# Editing a minibinder against Desulfobulbaceae aspartate kinase

The target is aspartate kinase from Desulfobulbaceae.

Target sequence: MDEHLPPPDDPRIDIGGIKFSPELVQYTCRQVSSADRSLSELLRQMAERRINLSFYCSGRDGELSRGTFCVAAADAVQVDRIFDGLSPDEAGANGQPWTGRVERITRIGTLTIFPHRRSPTLLGRVVASLAEAGIPIHSLCTSISALSVNIDFPLLDEAVAILGAVVDLPEHHSPFRPEFSITQIKR

Starting binder: MNITEEEREAFLEQIQEQFGLSPETMEEVRELLEVMIKARKKKNFPINFDDEDELLWYLAQILEAMFN

The predicted pose of the binder on its target:
């Protein structure tokens, strides 16, 4: 019998499965003042154009909001055009500070682990394992039932192999890969 | 900016009170915080937190979704 896992000092954590995204682009938008409505206007225009978000996580940058989201790579050109149109043309000059506060990372893959089991230890082991392997974690978010990690898209399979030392997957599980790049029904 | 050990402990006490977490779960949260701080220092966690205080707020959001 081939033993594929090292004897753990800590028990591996049972999970239900792992899911991959298609190739995405990640945007991080930082509010530049409390009066700045650029993020909400961006989201409104994306909805009008039916551009789906596949990941959304909000946070704070001091007193100001920060939003991180992903779109399918095919939609990124339209999102870039929306950013250009929202820019300080309304406040005076193209390319001014709101658009200069957008960080954009191409070739993102989201790795989703479910259920998160309400386990800080699971999350910690995921972060530590990827960090020890030198895999940058671009974003991390939890939902009601799942943990999602954004990494470089080409590294998704390597990341799953690394996580095999810290999680137990169901027998015969293969990572689920959606046939469509857009709609995931949230639980 | 780096947070002090006193600030870390205050954050952990606030989290425990806010979510009613057991001592065992709080030990897990403490370990998670240490892992995230180490990953940030290695730049393997590249969400650009200008200081560790933003990391604390980021973690609070994660824990809220996990334990709400």
């Amino acid at each position: 019998m081939d033993e594929h896992l090292p004897p753990p000092d800590d028990p591996r954590i049972d999970i239900g499965g792992i899911k991959f995204s298609p190739e995405l682009v990640q945007y991080t938008c930082r509010q530049v003042s409390s009066a700045d409505r650029s993020l909400s206007e961006l989201l409104r225009q994306m909805a009008e154009r039916r551009i789906n978000l596949s990941f959304y996580c909000s946070g704070r940058d001091g007193e100001l909001s920060r939003g991180t989201f992903c779109v399918a790579a095919a939609d990124a050109v339209q999102v870039d055009r929306i950013f250009d149109g929202l820019s300080p043309d309304e406040a005076g000059a193209n390319g001014q500070p709101w658009t200069g506060r957008v960080e954009r990372i191409t070739r993102i893959g989201t790795l989703t682990i479910f259920p998160h089991r309400r386990s800080p230890t699971l999350l910690g082991r995921v972060v530590a394992s990827l960090a020890e392997a030198g895999i940058p974690i671009h974003s991390l978010c939890t939902s009601i039932s799942a943990l999602s990690v954004n990494i470089d898209f080409p590294l998704l399979d390597e990341a799953v192999a690394i996580l095999g030392a810290v999680v137990d997957l169901p027998e015969h599980h293969s990572p689920f890969r959606p046939e469509f790049s857009i709609t995931q029904i949230k639980r | 900016m780096n947070i002090t050990e006193e600030e870390r402990e205050a954050f952990l006490e606030q989290i425990q009170e806010q979510f009613g977490l057991s001592p065992e779960t709080m030990e897990e949260v403490r370990e998670l915080l240490e892992v995230m701080i180490k990953a940030r220092k290695k730049k393997n966690f590249p969400i650009n937190f200008d200081d560790e205080d933003e990391l604390l707020w980021y973690l609070a959001q994660i824990l809220e979704a996990m334990f709400n």

All structures and binding outcomes here are computed, with none measured experimentally.

## Design 1

p.Glu28Phe + p.Ala39Glu + p.Phe67Glu. Binder Glu28 hydrogen-bonds to target Thr121, Ala39 grazes target Val127 and Ala131, and Phe67 rests on target Arg118 and Pro120.

The combination is predicted to be severely damaging. No reliable pose emerges, so lost hydrogen bonds and charges beside nonpolar surface are only suspects.

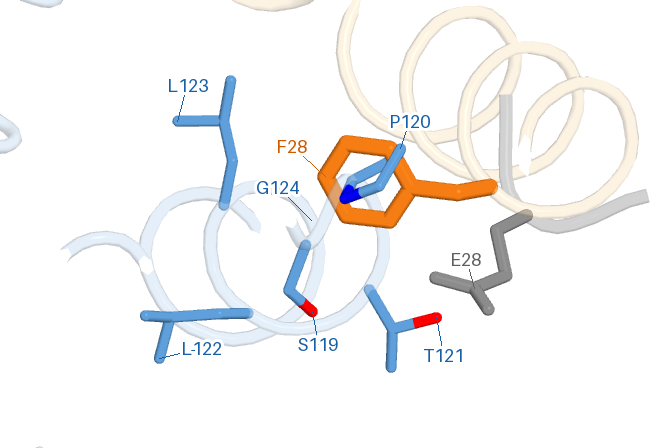
p.Glu28Phe overlaid on the earlier pose near target Pro120 and Thr121, with the old side chain gray, the new orange and target residues blue. Throughout, dashed lines are the polar contacts of just the one model drawn; the text goes by what most predictions agree on, which may be fewer bonds.

## Design 2

p.Pro46Arg + p.Gln61Trp + p.Ile62Asn. Binder Pro46 lies along target Pro136 to His138, Gln61 brushes target Ser58 and Gly59, and Ile62 contacts target Leu140 and Thr142.

These edits are predicted to be tolerated, leaving the running best unchanged. Arg46 adds a backbone hydrogen bond to target Ile137, Trp61 meets target Cys57, Ser58 and Cys141, and Asn62 keeps target Thr142 but loses Leu140. Gains and losses may cancel.

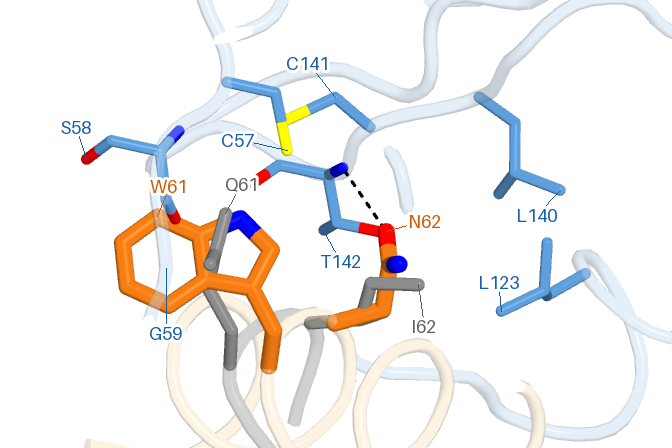
p.Ile62Asn and p.Gln61Trp with target Cys57, Ser58, Leu140 and Thr142.

## Design 3

p.Asn44Tyr + p.Phe45His. In the binder's loop, Asn44 touches target Ala131 and bonds backbone to backbone with target Ile137, while Phe45 packs against target Ile137 and Leu140.

Heavy damage is predicted. The binder shifts, and neither new residue holds a stable contact. Histidine may be too polar for this hydrophobic patch, though tyrosine could share the blame.

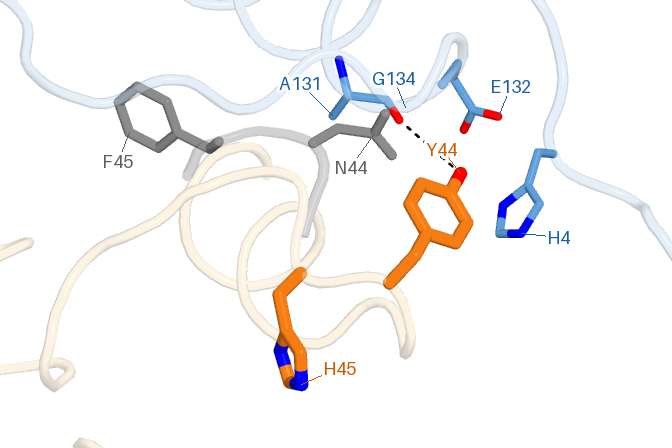
p.Asn44Tyr and p.Phe45His near target Ala131 and Glu132, with the old binder overlaid on the new pose.

## Design 4

p.Glu28Val + p.Ala39Leu + p.Asn48Asp. Binder Glu28 bonds to target Thr121, Ala39 skims target Val127 and Ala131, and Asn48 skims target Arg66 and Glu103.

This set is predicted to be strongly damaging and gives no trustworthy pose. Valine cannot make glutamate's side-chain hydrogen bonds, which is one possible cause.

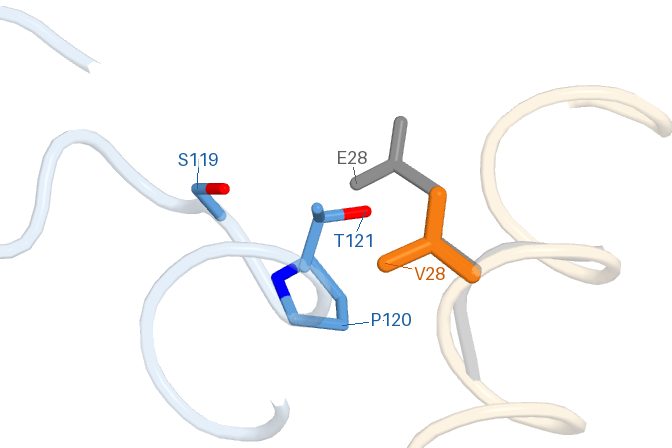
p.Glu28Val overlaid on the earlier pose beside target Ser119, Pro120 and Thr121.

## Design 5

p.Pro46Lys + p.Ile47Met. Binder Pro46 sits against target Pro136 to His138, and Ile47 against target His138 and Ser139.

The pair is predicted to be advantageous and becomes the running best. Lys46 forms a backbone hydrogen bond with target Ile137, and Met47 keeps isoleucine's partners. Replacing proline supplies a backbone NH, which plausibly helps. However, Arg46 makes that bond in design 2 without net gain, so methionine may matter too.

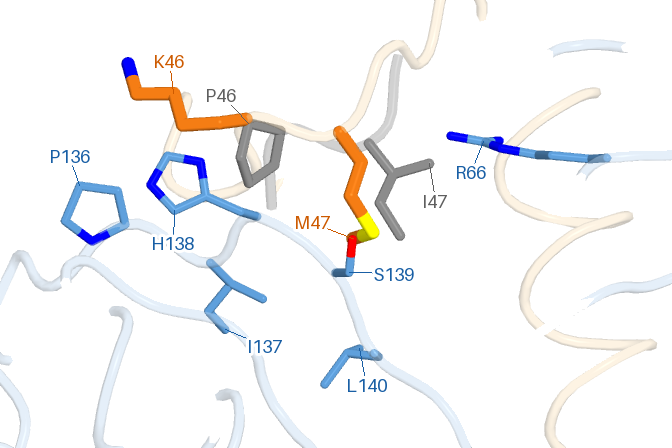
p.Ile47Met and p.Pro46Lys along target Pro136 to Leu140.

## Design 6

p.Ala39Leu + p.Phe45Lys. Binder Ala39 hardly reaches target Val127 and Ala131, while Phe45 covers target Val127, Ile137 and Leu140.

The prediction is severely damaging. Leu39 packs against target Val127, Ala128 and Ala131, but Lys45 finds no lasting partner and the pose moves. A charge probably suits the hydrophobic patch poorly, and leucine may crowd the neighboring helix.

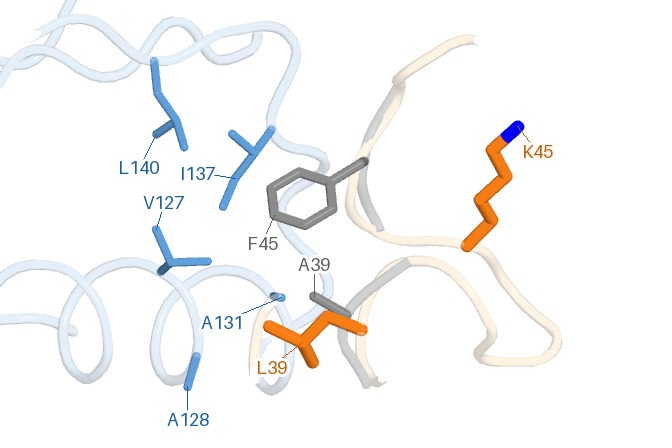
p.Ala39Leu and p.Phe45Lys with target Val127, Ala131, Ile137 and Leu140.

## Design 7

p.Thr25Trp + p.Val35Asn + p.Phe67Trp. Binder Thr25 has no stable contact, Val35 sits on target Gly124, Val127 and Ala128, and Phe67 on target Arg118 and Pro120.

Together they are predicted to be very damaging. Trp25 reaches target Arg118 and Pro120, Trp67 loses target Pro120, and Asn35 bonds to target Gly124's backbone but leaves Val127. New hydrogen bonds apparently fail to repay the lost nonpolar fit.

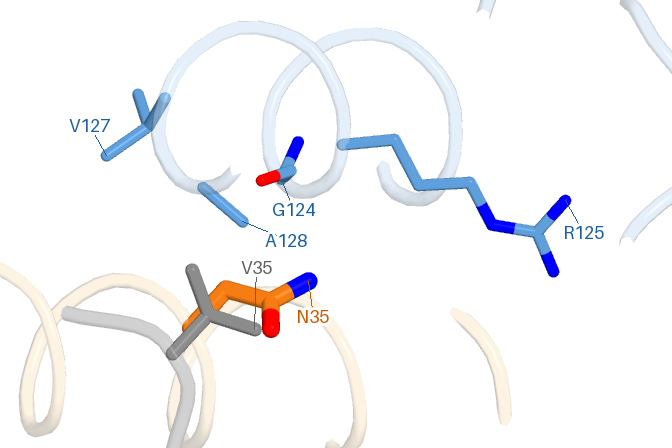
p.Val35Asn against target Gly124, Val127 and Ala128.

## Design 8

p.Lys46Thr + p.Asn48Gln + p.Phe67Gln. Binder Lys46 follows target Pro136 to His138, Asn48's backbone bonds to target Arg30, and Phe67 leans on target Arg118 and Pro120.

Major damage is predicted, with no dependable pose. Removing the ring at 67 may contribute, but the loop edits cannot be excluded.

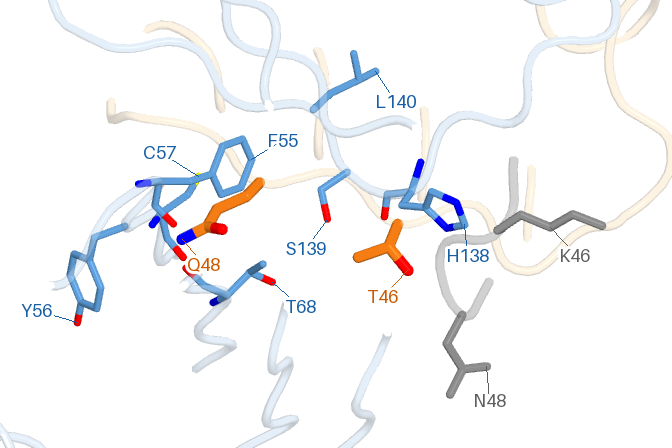
p.Lys46Thr and p.Asn48Gln overlaid on the earlier pose near target His138, Ser139 and Leu140.

## Design 9

p.Glu28Met + p.Val35Leu + p.Met47Val. Binder Glu28 bonds to target Thr121, Val35 contacts target Gly124, Val127 and Ala128, and Met47 contacts target His138 and Ser139.

Although two swaps are conservative, the trio is predicted to be highly damaging. Met28 touches target Thr121 without hydrogen bonding, Leu35 loses target Val127, and Val47 loses target His138. Hydrophobicity alone seems insufficient without the matching shape.

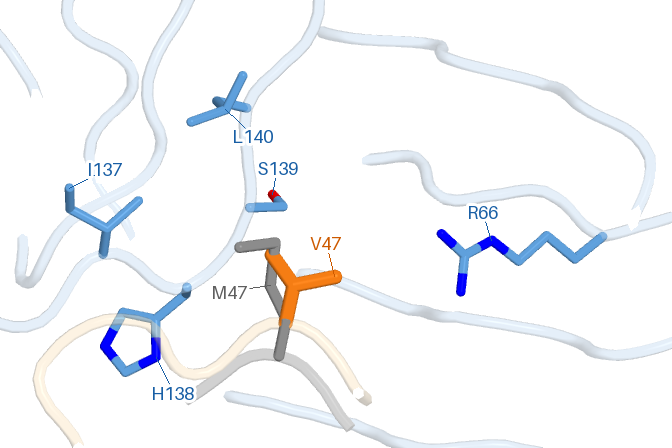
p.Met47Val beside target His138 and Ser139.

## Design 10

p.Leu32Tyr + p.Phe45Val. Binder Leu32 nestles against target Pro120 and Leu123, and Phe45 against target Val127, Ile137 and Leu140.

This design is predicted to be severely damaging, and its placement is uncertain. Tyrosine could be too bulky for its site, or valine too short for its own.

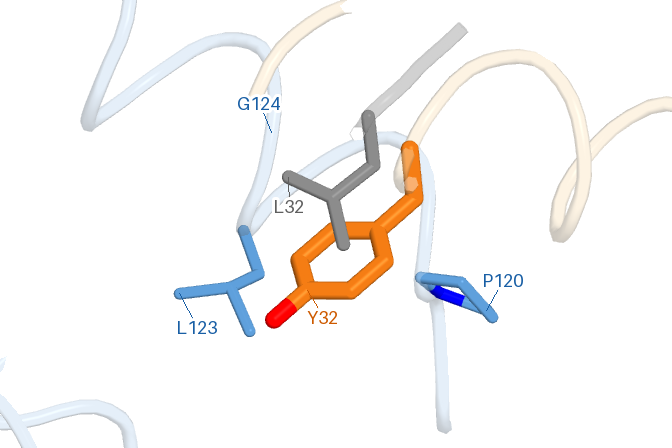
p.Leu32Tyr with target Pro120, Leu123 and Gly124.

## Design 11

p.Asn44Gln + p.Trp57Glu + p.Ala65Gly. Binder Asn44 touches target Ala131 and bonds to the backbones of target Ile135 and Ile137. Binder Trp57 lies over target Gly59 to Asp61 and Arg66, and Ala65 touches target Thr142.

The three are predicted to be advantageous, giving a new running best. Gln44 keeps target Ala131 and Ile137, Glu57 bonds to target Gly62's backbone, and Gly65 only brushes the surface. Binder Gln61 gains a hydrogen bond to target Arg66. Polar side chains may suit this charged stretch, but binder Glu54 loses its salt bridges, and no edit is isolated.

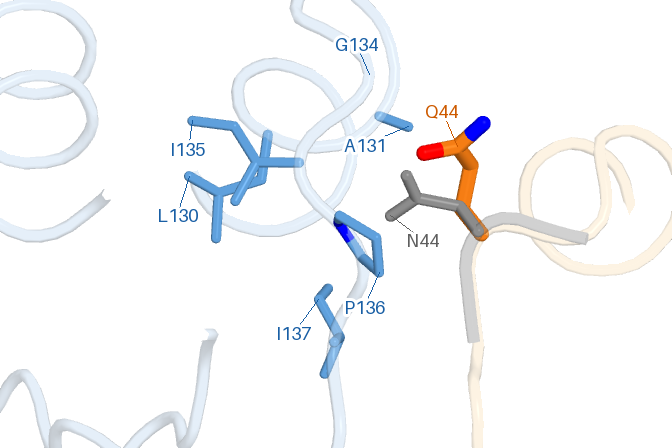
p.Asn44Gln near target Ala131, Ile135 and Ile137.

## Design 12

p.Ile62Val + p.Phe67Tyr. Binder Ile62 packs against target Leu140 and Thr142, and Phe67 against target Arg118 and Pro120.

Both together are predicted to be tolerated, with little change, so the running best stays. Val62 loses its packing but retains a backbone bond to target Thr142, while Tyr67 trades target Pro120 for a bond to Arg118's backbone. As in design 2, the side chain at 62 seems negotiable.

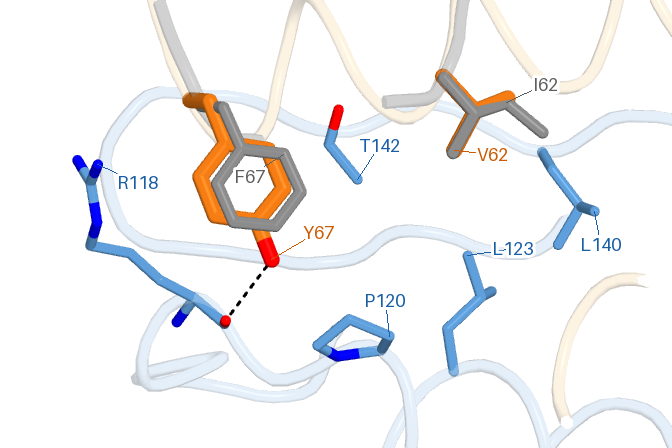
p.Ile62Val and p.Phe67Tyr with target Arg118, Pro120, Leu140 and Thr142.

## Design 13

p.Ala39Leu + p.Glu57His + p.Met66Asp. Binder Ala39 grazes target Val127 and Ala131, Glu57 bonds to target Gly62, and Met66 tucks among target Arg118 to Pro120, Leu123 and Thr142.

The result is predicted to be strongly damaging, without a credible pose. Burying aspartate in methionine's place would likely be costly, though Leu39 also appears in two earlier setbacks.

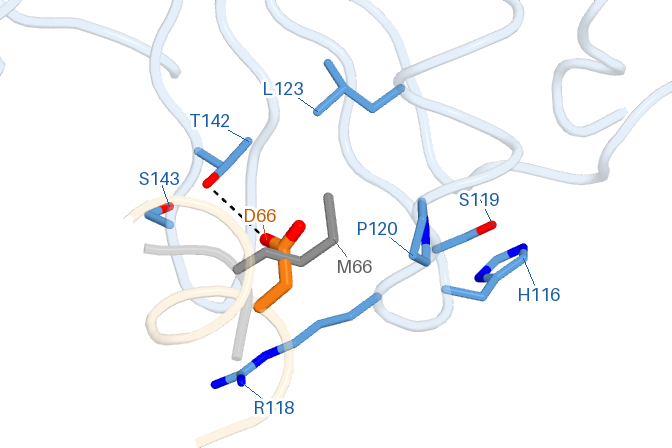
p.Met66Asp among target Arg118, Pro120, Leu123 and Thr142.

## Design 14

p.Met36Leu + p.Phe45Tyr + p.Phe67Ile. Binder Met36 touches target Val127, Phe45 target Val127 and Ile137, and Phe67 target Arg118 and Pro120.

These are predicted to be very damaging. Leu36 keeps its contact, but Tyr45 retains only target Ile137 and Ile67 scarcely reaches target Arg118. Thinner packing at both aromatic positions is the likely cause.

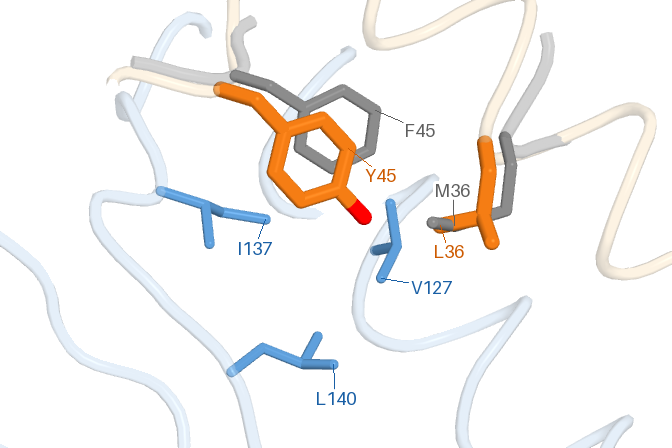
p.Phe45Tyr and p.Met36Leu with target Val127, Ile137 and Leu140.

## Design 15

p.Lys42Leu + p.Phe45Ala + p.Lys46Arg. Binder Lys42 has no persistent contact, Phe45 meets target Val127 and Ile137, and Lys46 runs along target Pro136 to His138.

Severe damage is predicted. Leu42 and Ala45 hold nothing, and Arg46 lacks the backbone bond to target Ile137. Since design 2 tolerates Arg46, losing the ring is the likelier reason the loop loosens.

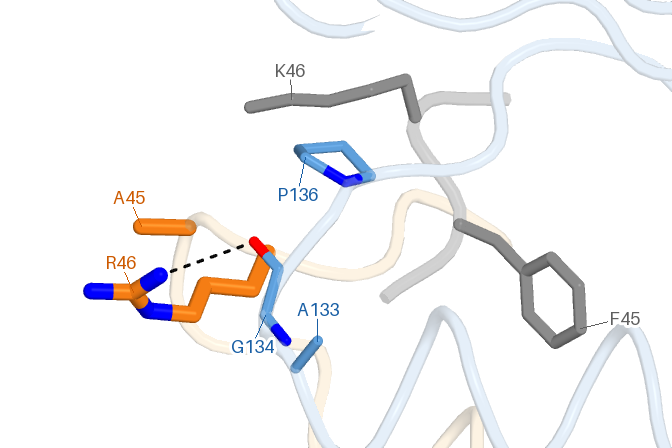
p.Lys46Arg and p.Phe45Ala near target Gly134 and Pro136, with the old binder overlaid on the new pose.

## Design 16

p.Phe45Ile + p.Tyr58Phe. Binder Phe45 packs against target Val127 and Ile137, while Tyr58 rests on target Leu140 and bonds to its backbone.

The pair is predicted to be damaging, though less drastically than the other setbacks. Ile45 makes only glancing contact, and Phe58 keeps its packing but loses the hydrogen bond. Either loss could be responsible.

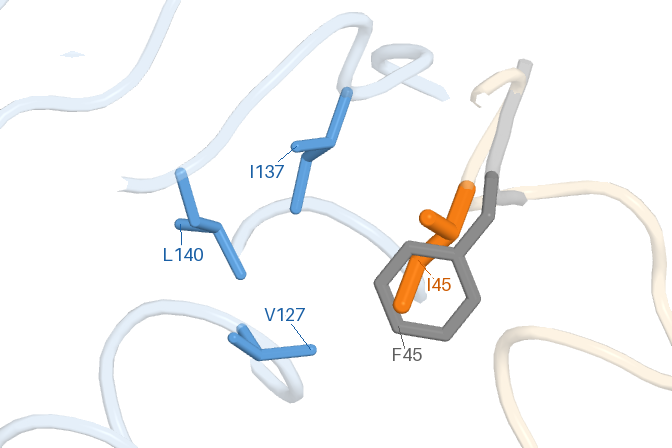
p.Phe45Ile facing target Val127, Ile137 and Leu140.

## What the predictions favor

The best overall is design 11, which carries p.Asn44Gln + p.Pro46Lys + p.Ile47Met + p.Trp57Glu + p.Ala65Gly and has a confidently modelled interface.

Final binder: MNITEEEREAFLEQIQEQFGLSPETMEEVRELLEVMIKARKKKQFKMNFDDEDELLEYLAQILEGMFN

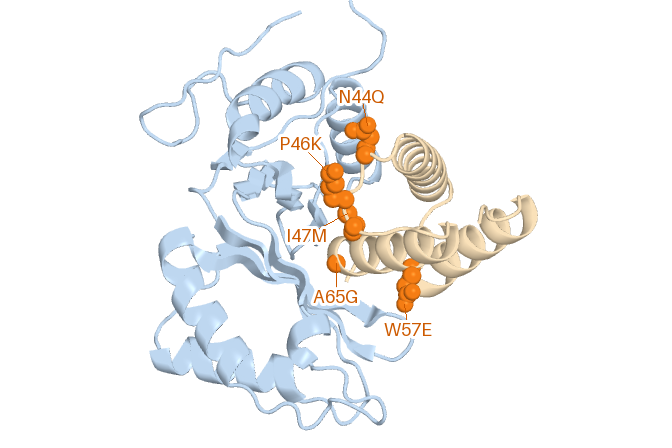
The final complex, with the target pale blue, the binder pale orange and side chains changed from the start as orange spheres.

Every design combines edits, so preferences at single positions are inferences. Along the target helix from Pro120 to Ala131, the predictions favor closely fitted nonpolar residues: binder Leu32, Val35 and Met66, a small Ala39, and phenylalanine or tyrosine at 67. Binder Glu28 supplies hydrogen bonds to target Thr121.

Along target Pro136 to Thr142, they favor backbone hydrogen bonds from binder positions 44, 46 and 62, Met47 for packing, and the hydroxyl of Tyr58. Binder Phe45 appears to anchor the loop on target Val127 and Ile137, as every design replacing it fares worse. Binder positions 57, 61 and 62 seem more forgiving and accept polar side chains.

The predictions argue against charges at the nonpolar sites, larger residues at binder positions 32 and 39, and giving up Glu28 or Phe45 for contacts elsewhere.